# Reading a nanobody's interface with ferredoxin

On this ferredoxin from an unclassified Streptomyces, the nanobody covers a surface of loops and short helices, where exposed backbone and hydrophobic side chains lie beside an acidic patch.

The target sequence: MVWQVSVDRKLCLGSGICAALAPELFEMSEERSRVRHGETAPDETVLDAAESCPALAISVKDGTRTVGPRP

The starting nanobody: QVQLVESGGGLAKPGGSLRLSCVATGTLSNVKAKGWYRQAPGKDRELVAEIFSDGIIKYADSVKGRFTISRDDAKNAVYLQMSDLKSEDTAVYYCNIISRNPPGGHYRPTNYWGQGTRVTVSS

A model of the two together, with the target as the first chain:
């Protein structure tokens, strides 16, 4: 099972909380978040990053199903 | 419920100083970060400064050396000391606190935002 992770850089406010929580998946580039790899094994840490984002700019999907941020 | 109360904005001259304060009402748990963002007229909101729970501090390049973020955990407060103010610092400044709220059995992060405080820098 593989989750797809993306960042809408237009929404990103440059917080860096995602890179702080999940440094193996997110990095800061030009003061905005960027995904190092677009895929990851299911992991609570990536949901934590998506839900902590002040702009909610991070999306986590399993195929067509949205996994995070959770409502 | 938690509300963020911002203060300290106003009018300043170039080269001047202002100190912004943000105090949370109510109870915060598991605070992950506190920060300041700003939105200038016609522009997107942008990070100014952020302090993470482990004490690491991040500043926007445009304010490094001029602004200092600090916190008072006993008061659930975060501050922004602004020095050497410039016209490009004119914006509405917003306080943000990221907290992991335990109620309801779900430890999900919550972003709290203040209503904003206006800072105007003009000669």
């Amino acid at each position: 099972m593989v989750w797809q992770v993306s960042v809408d850089r237009k929404l990103c406010l440059g917080s860096g909380i995602c890179a702080a929580l999940a440094p193996e998946l997110f990095e800061m580039s030009e003061e905005r978040s960027r995904v190092r790899h677009g895929e990851t094994a299911p992991d609570e840490t990536v949901l934590d990053a998506a839900e902590s984002c002040p702009a909610l700019a991070i999306s986590v999907k399993d195929g067509t199903r949205t996994v995070g941020p959770r409502p | 419920q938690v509300q963020l109360v911002e203060s300290g904005g106003g009018l300043a001259k170039p080269g001047g100083s202002l100190r912004l304060s943000c105090v949370a009402t109510g109870t915060l748990s598991n605070v992950k970060a506190k920060g300041w963002y700003r939105q200038a007229p016609g522009k997107d909101r942008e990070l100014v400064a952020e302090i993470f729970s482990d004490g690491i501090i991040k500043y926007a390049d445009s304010v490094k050396g001029r602004f200092t973020i600090s916190r008072d955990d006993a008061k659930n407060a975060v501050y922004l000391q602004m020095s050497d103010l410039k016209s490009e610092d004119t914006a509405v400044y917003y306080c943000n606190i990221i907290s992991r709220n335990p109620p309801g059995g779900h430890y999900r992060p919550t972003n709290y935002w203040g209503q904003g405080t206006r800072v105007t820098v003009s000669s």

Residues are numbered sequentially along each chain, without an antibody numbering scheme. Nothing here was measured: every structure and outcome comes from a prediction model. Each variant is compared with the parent, the best design up to that point.

## CDR2 and the Ser15 loop

The binder's Glu50 hydrogen-bonds to the target's Ser15 and rests against it, so can the smaller serine of p.Glu50Ser do the job? The variant is predicted to bind much worse, and the model cannot place it reliably. Serine is probably too short to reach the same partner.

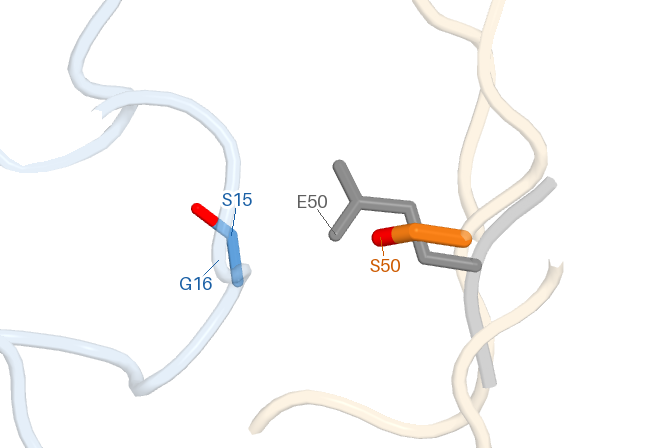
The p.Glu50Ser site near target Ser15 and Gly16, with the old side chain in gray, the new one in orange and target residues in blue. Only one of the repeated predictions is pictured each time, with dashes for its possible hydrogen bonds; the text follows the consensus of the predictions, so the two can differ.

What does p.Phe52Leu do to the CDR2 position that covers the target's Gly16 and Ile17? It gives a poorer predicted binder with an uncertain pose. Leucine is still hydrophobic, but may lack the broad face needed to cover this patch.

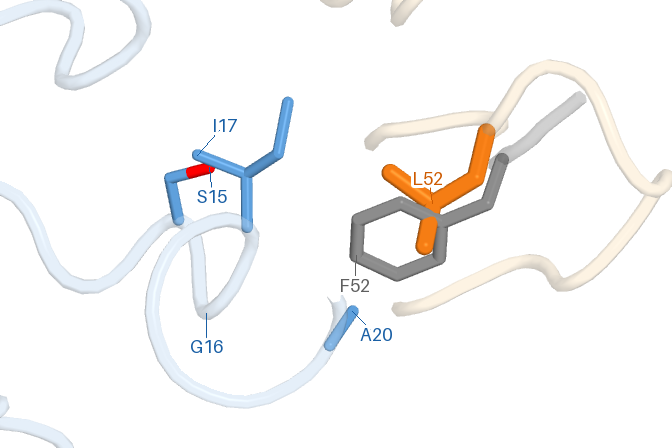
The p.Phe52Leu site with target Ser15, Gly16, Ile17 and Ala20.

## Around the rim

Does p.Asn101Val matter, given that this CDR3 asparagine has no lasting contact with the target? The variant is predicted to bind better and becomes the parent. Valine makes no lasting contact either, so any benefit is presumably indirect, perhaps through loop shape.

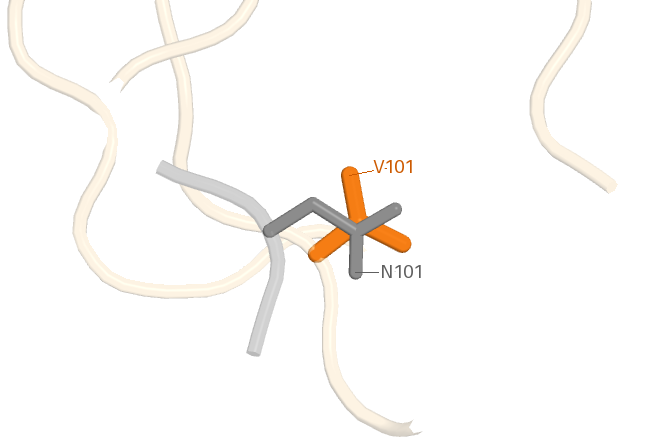
The p.Asn101Val site, with no target residue close enough to draw.

CDR2's Lys58 hydrogen-bonds to the backbone of target Gly14; what follows from p.Lys58Arg? Predicted binding is about the same, and lysine stays. Arginine bonds to the backbone of both Gly14 and Ser15 and touches Gly16, but either side chain apparently serves as a hydrogen-bond donor.

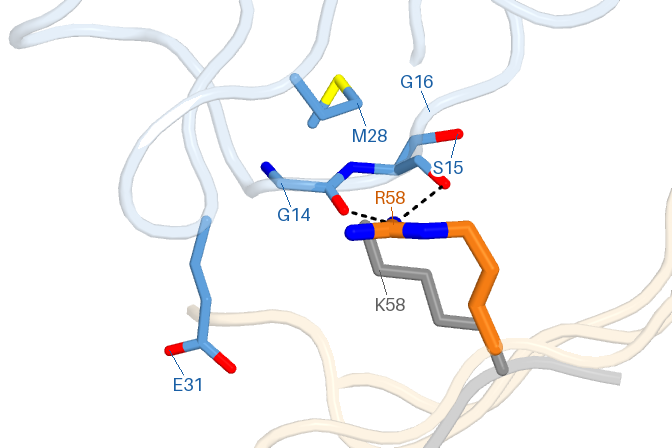
The p.Lys58Arg site with target Gly14, Ser15, Gly16, Met28 and Glu31.

CDR3's Arg108 bonds to the backbone of target Pro71 and lies against the similarly charged Arg70. How does the neutral ring of p.Arg108Tyr fare? It makes a much poorer predicted binder. Tyrosine touches the target's Glu51, Arg70 and Pro71 but loses the hydrogen bond, which may matter more than relief from charge repulsion.

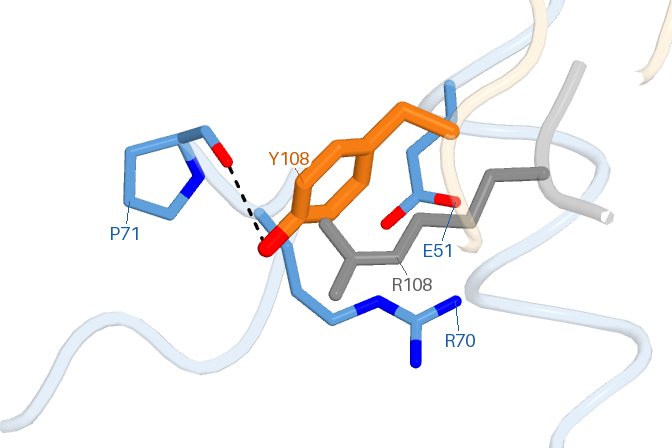
The p.Arg108Tyr site with target Glu51, Arg70 and Pro71.

In CDR1, Lys32 only grazes the target's Ile17, so what happens with p.Lys32Val? The variant is predicted to bind much worse. Valine sits against Ile17, while the binder's Arg108 and Pro109 lose their packing with target Arg70 and Asp48, respectively. Branching close to the backbone may shift the fit.

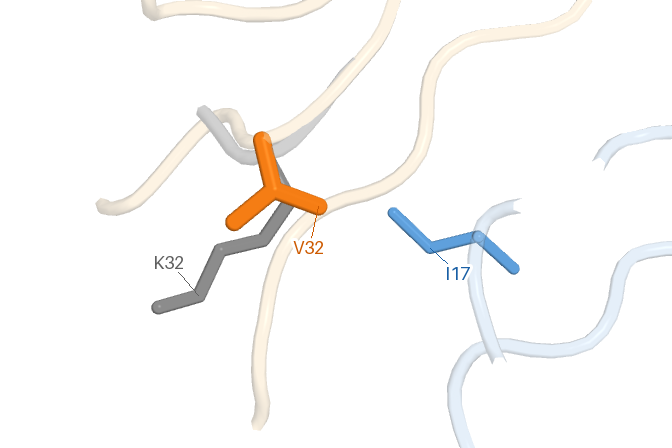
The p.Lys32Val site with target Ile17.

## The Ile17 to Pro54 surface and its neighbors

Can p.Ile98His fill the CDR3 position nestled among the target's Ile17, Ser52 and Pro54? The result is a much poorer predicted binder, with no dependable pose. A polar ring probably fits badly in this largely hydrophobic spot.

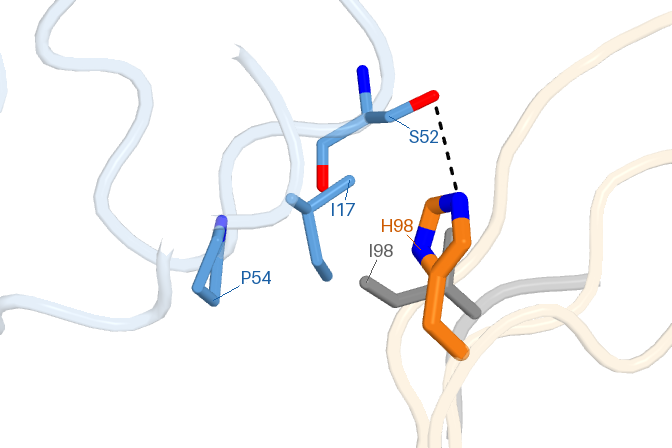
The p.Ile98His site with target Ile17, Ser52 and Pro54.

The binder's Pro109 leans on target Asp48, Glu51 and Ser52; how does p.Pro109Thr compare? It is predicted to bind worse. Threonine holds no steady contact, and the binder's Phe52 and Arg108 also lose some packing. A nonpolar side chain may settle more readily against this helix.

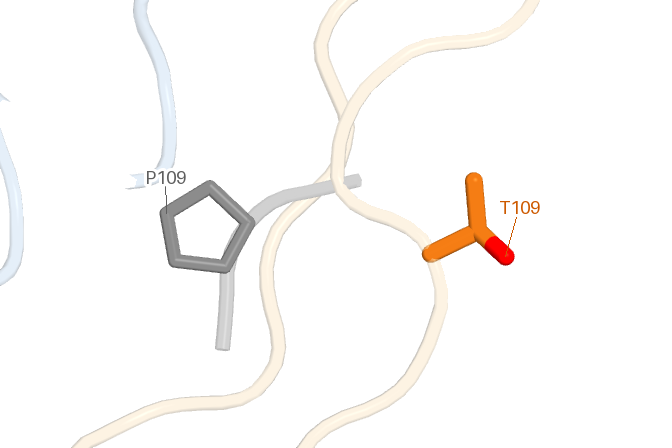
The p.Pro109Thr site, with the old binder laid onto the new pose and no target residue close enough to draw.

In the current parent, Phe52 reaches the target's Ala20 as well as Gly16 and Ile17. What does p.Phe52Leu do in this setting? It yields a much poorer predicted binder. Leucine merely brushes Ala20, and the binder's Asn111 loses its bond to the target's Ser52 backbone, again suggesting that leucine covers too little.

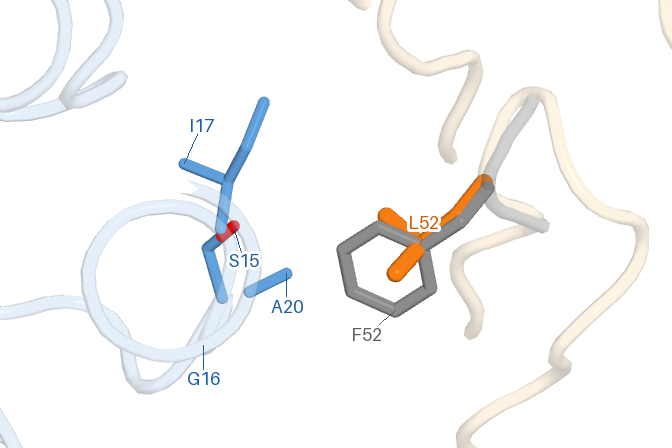
The p.Phe52Leu site with target Ser15, Gly16, Ile17 and Ala20.

CDR3's Asn111 hydrogen-bonds to the backbone of target Ser52 and Cys53 and touches Pro54, so where does p.Asn111Met lead? The variant is predicted to bind much worse, and its placement is uncertain. Methionine cannot donate those hydrogen bonds, which likely help anchor the loop.

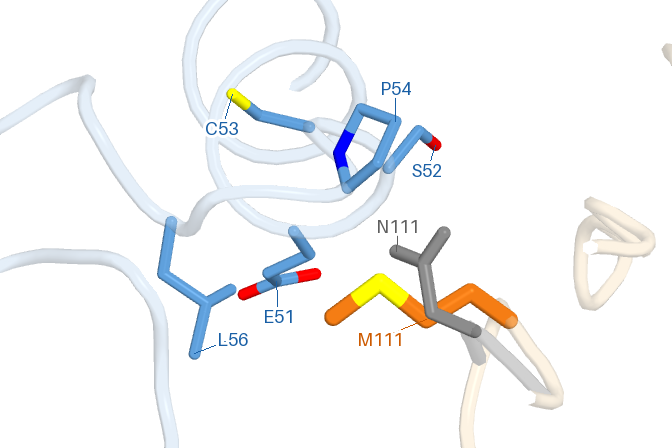
The p.Asn111Met site with target Glu51, Ser52, Cys53, Pro54 and Leu56.

Can the amide of p.Arg108Asn replace arginine's contacts with target Arg70 and Pro71? This is a poorer predicted binder. Asparagine makes no steady contact, and neighboring Pro109 lifts off the helix, although the binder's Thr110 gains a bond to the target's Glu51 backbone. Arginine's reach and charged tip both seem useful.

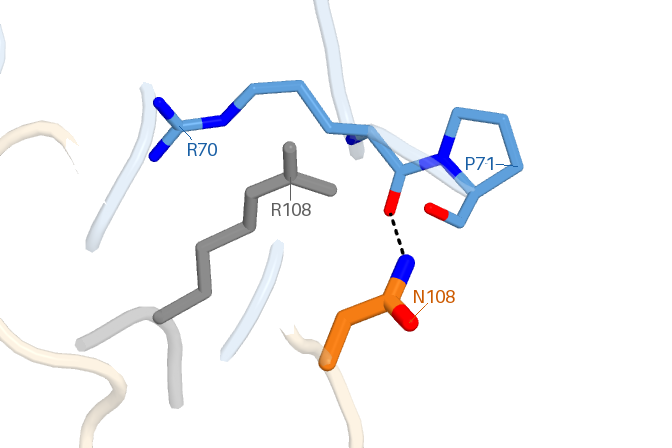
The p.Arg108Asn site with target Arg70 and Pro71, the old binder laid onto the new pose.

What if p.Phe52His puts a different aromatic ring over the target's Gly16, Ile17 and Ala20? The variant is predicted to bind much worse, without a reliable pose. Histidine is smaller and more polar, so flatness alone appears insufficient.

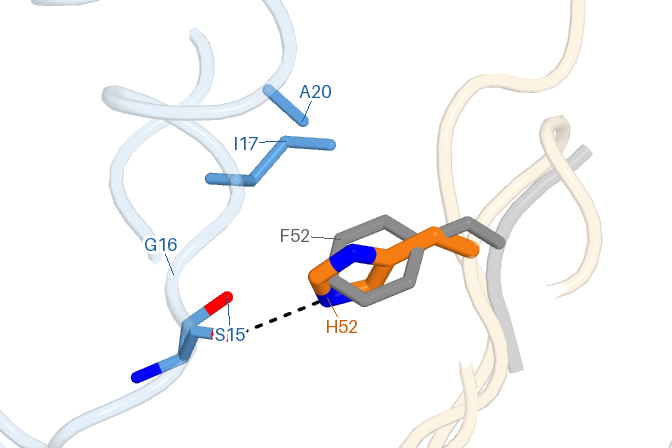
The p.Phe52His site with target Ser15, Gly16, Ile17 and Ala20.

## The CDR3 tip and the polar contacts

The binder's Pro103 has no steady partner on the target; what comes of p.Pro103Arg? The variant is a better predicted binder and is carried forward alongside Val101. Arginine finds no steady partner either, but framework Leu47 engages target Leu13 and Gly14, and framework Asp61 forms a backbone hydrogen bond to target Glu31. Similar contacts accompanied p.Lys58Arg without a gain, so altered loop flexibility or attraction to the acidic target may be the cause.

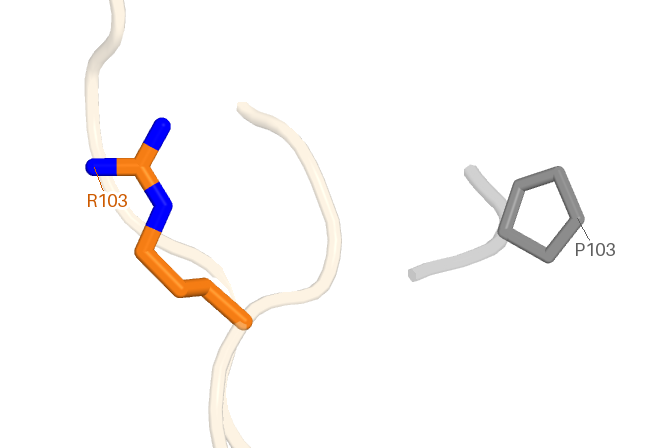
The p.Pro103Arg site, with the old binder laid onto the new pose and no target residue close enough to draw.

Can p.Glu50Thr take over glutamate's hydrogen bond to target Ser15? It is predicted to bind much worse. Threonine hardly reaches Ser15, and the binder's Leu47 slips from Leu13 and Gly14 onto Ser15. As with serine, a short hydroxyl side chain seems unable to span the gap.

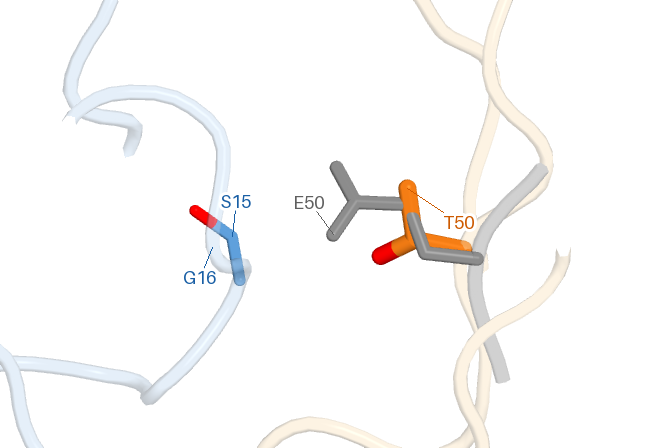
The p.Glu50Thr site with target Ser15 and Gly16.

Asn111 now bonds to the target's Ser52 backbone and touches Pro54. What happens when p.Asn111Gly removes its side chain? A much poorer predicted binder results. Glycine has no lasting contact and the binder's Phe52 loosens, though its Trp113 gains a bond to the target's Pro54 backbone. Together with methionine, this points to the amide's importance.

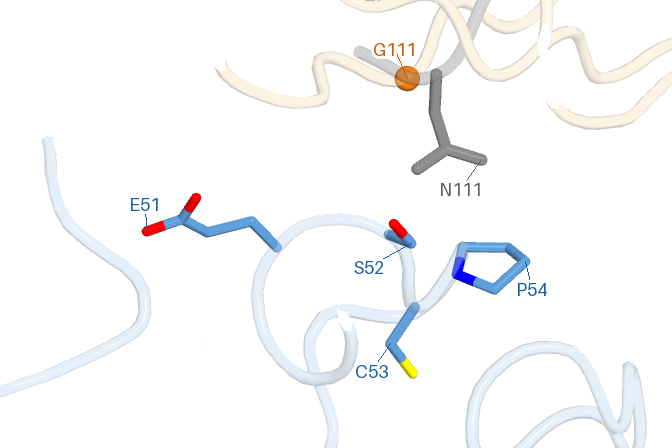
The p.Asn111Gly site with target Glu51, Ser52, Cys53 and Pro54.

## The helical edges and the patch between them

How does p.Pro109Val affect the position facing target Asp48, Glu51 and Ser52? Predicted binding is essentially unchanged, so proline stays. Valine preserves these contacts where the similarly shaped threonine did not, suggesting that nonpolar character matters more than the ring.

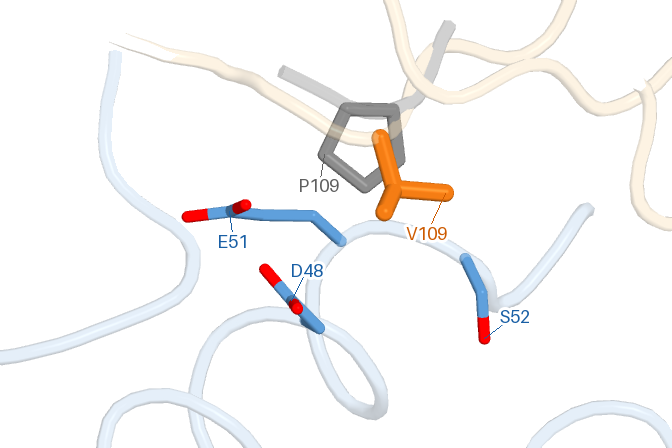
The p.Pro109Val site with target Asp48, Glu51 and Ser52.

Lys32 still only skims target Ile17, so what does p.Lys32Leu bring? The variant is predicted to bind better and becomes the parent, even as the Leu47 and Asp61 contacts gained earlier disappear. Leucine lightly touches the target's Ile17 and Leu21. Longer than valine and branched farther out, it may suit this hydrophobic edge, though such faint contacts do not fully explain the gain.

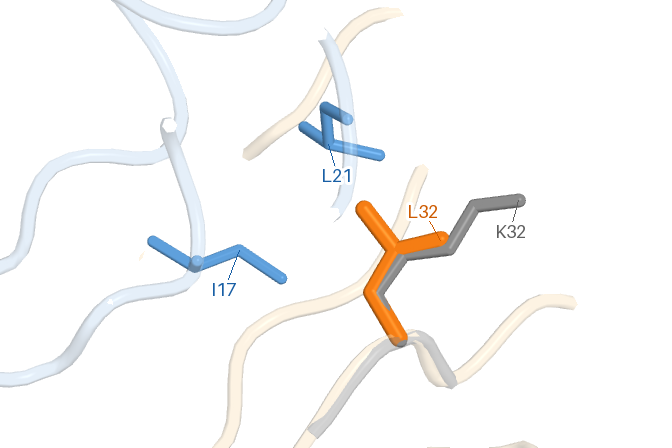
The p.Lys32Leu site with target Ile17 and Leu21.

What does p.Ile98Asp do among the target's Ile17, Ser52 and Pro54? It produces a much poorer predicted binder. Aspartate retains contact only with Ser52, and burying a charge beside hydrophobic residues is probably costly.

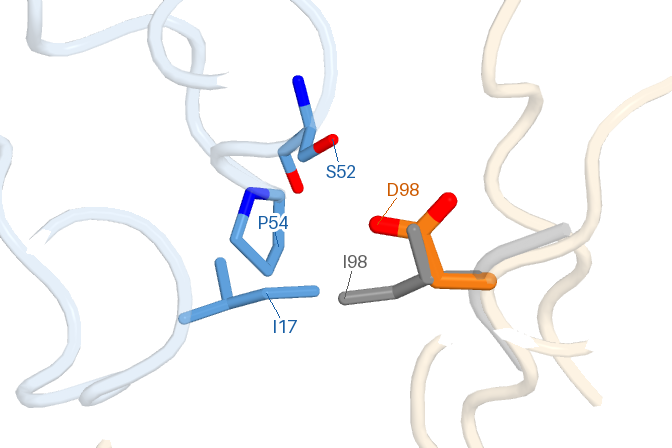
The p.Ile98Asp site with target Ile17, Ser52 and Pro54.

## The assembled interface

The best design carries p.Lys32Leu/p.Asn101Val/p.Pro103Arg. It is a much better predicted binder than the starting nanobody, with a confidently modelled interface.

Its sequence: QVQLVESGGGLAKPGGSLRLSCVATGTLSNVLAKGWYRQAPGKDRELVAEIFSDGIIKYADSVKGRFTISRDDAKNAVYLQMSDLKSEDTAVYYCNIISRVPRGGHYRPTNYWGQGTRVTVSS

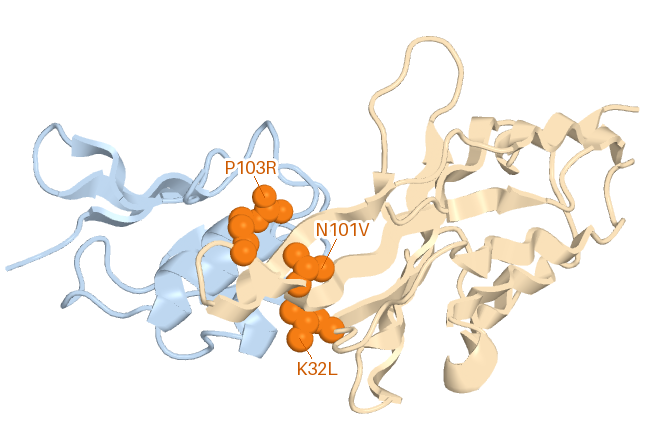
The whole final complex, with the target in pale blue, the binder in pale orange and the side chains changed from the start as orange spheres.

The predictions favor hydrophobic cover for the target's Ile17, Ala20 and Pro54, supplied by the binder's Phe52 and Ile98. Around them, they favor polar groups that reach their partners: Glu50 for target Ser15, lysine or arginine at 58 for the Gly14 backbone, and Asn111 for the backbone from Glu51 to Cys53.

On the acidic helix, the binder's Arg108 forms a salt bridge with Glu51 while bonding to the Arg70 and Pro71 backbone, and proline or valine suits position 109. Binder Arg100 pairs with target Asp48, and framework Tyr37, Arg45 and Trp113 surround target Leu13, though none of these was varied.

The predictions argue against shortening the polar anchors, removing their hydrogen-bonding groups, replacing Arg108 with tyrosine or asparagine, or putting smaller or polar residues at binder positions 52 and 98. They favor keeping that core and adjusting the periphery, with leucine rather than valine at 32, valine at 101 and arginine at 103.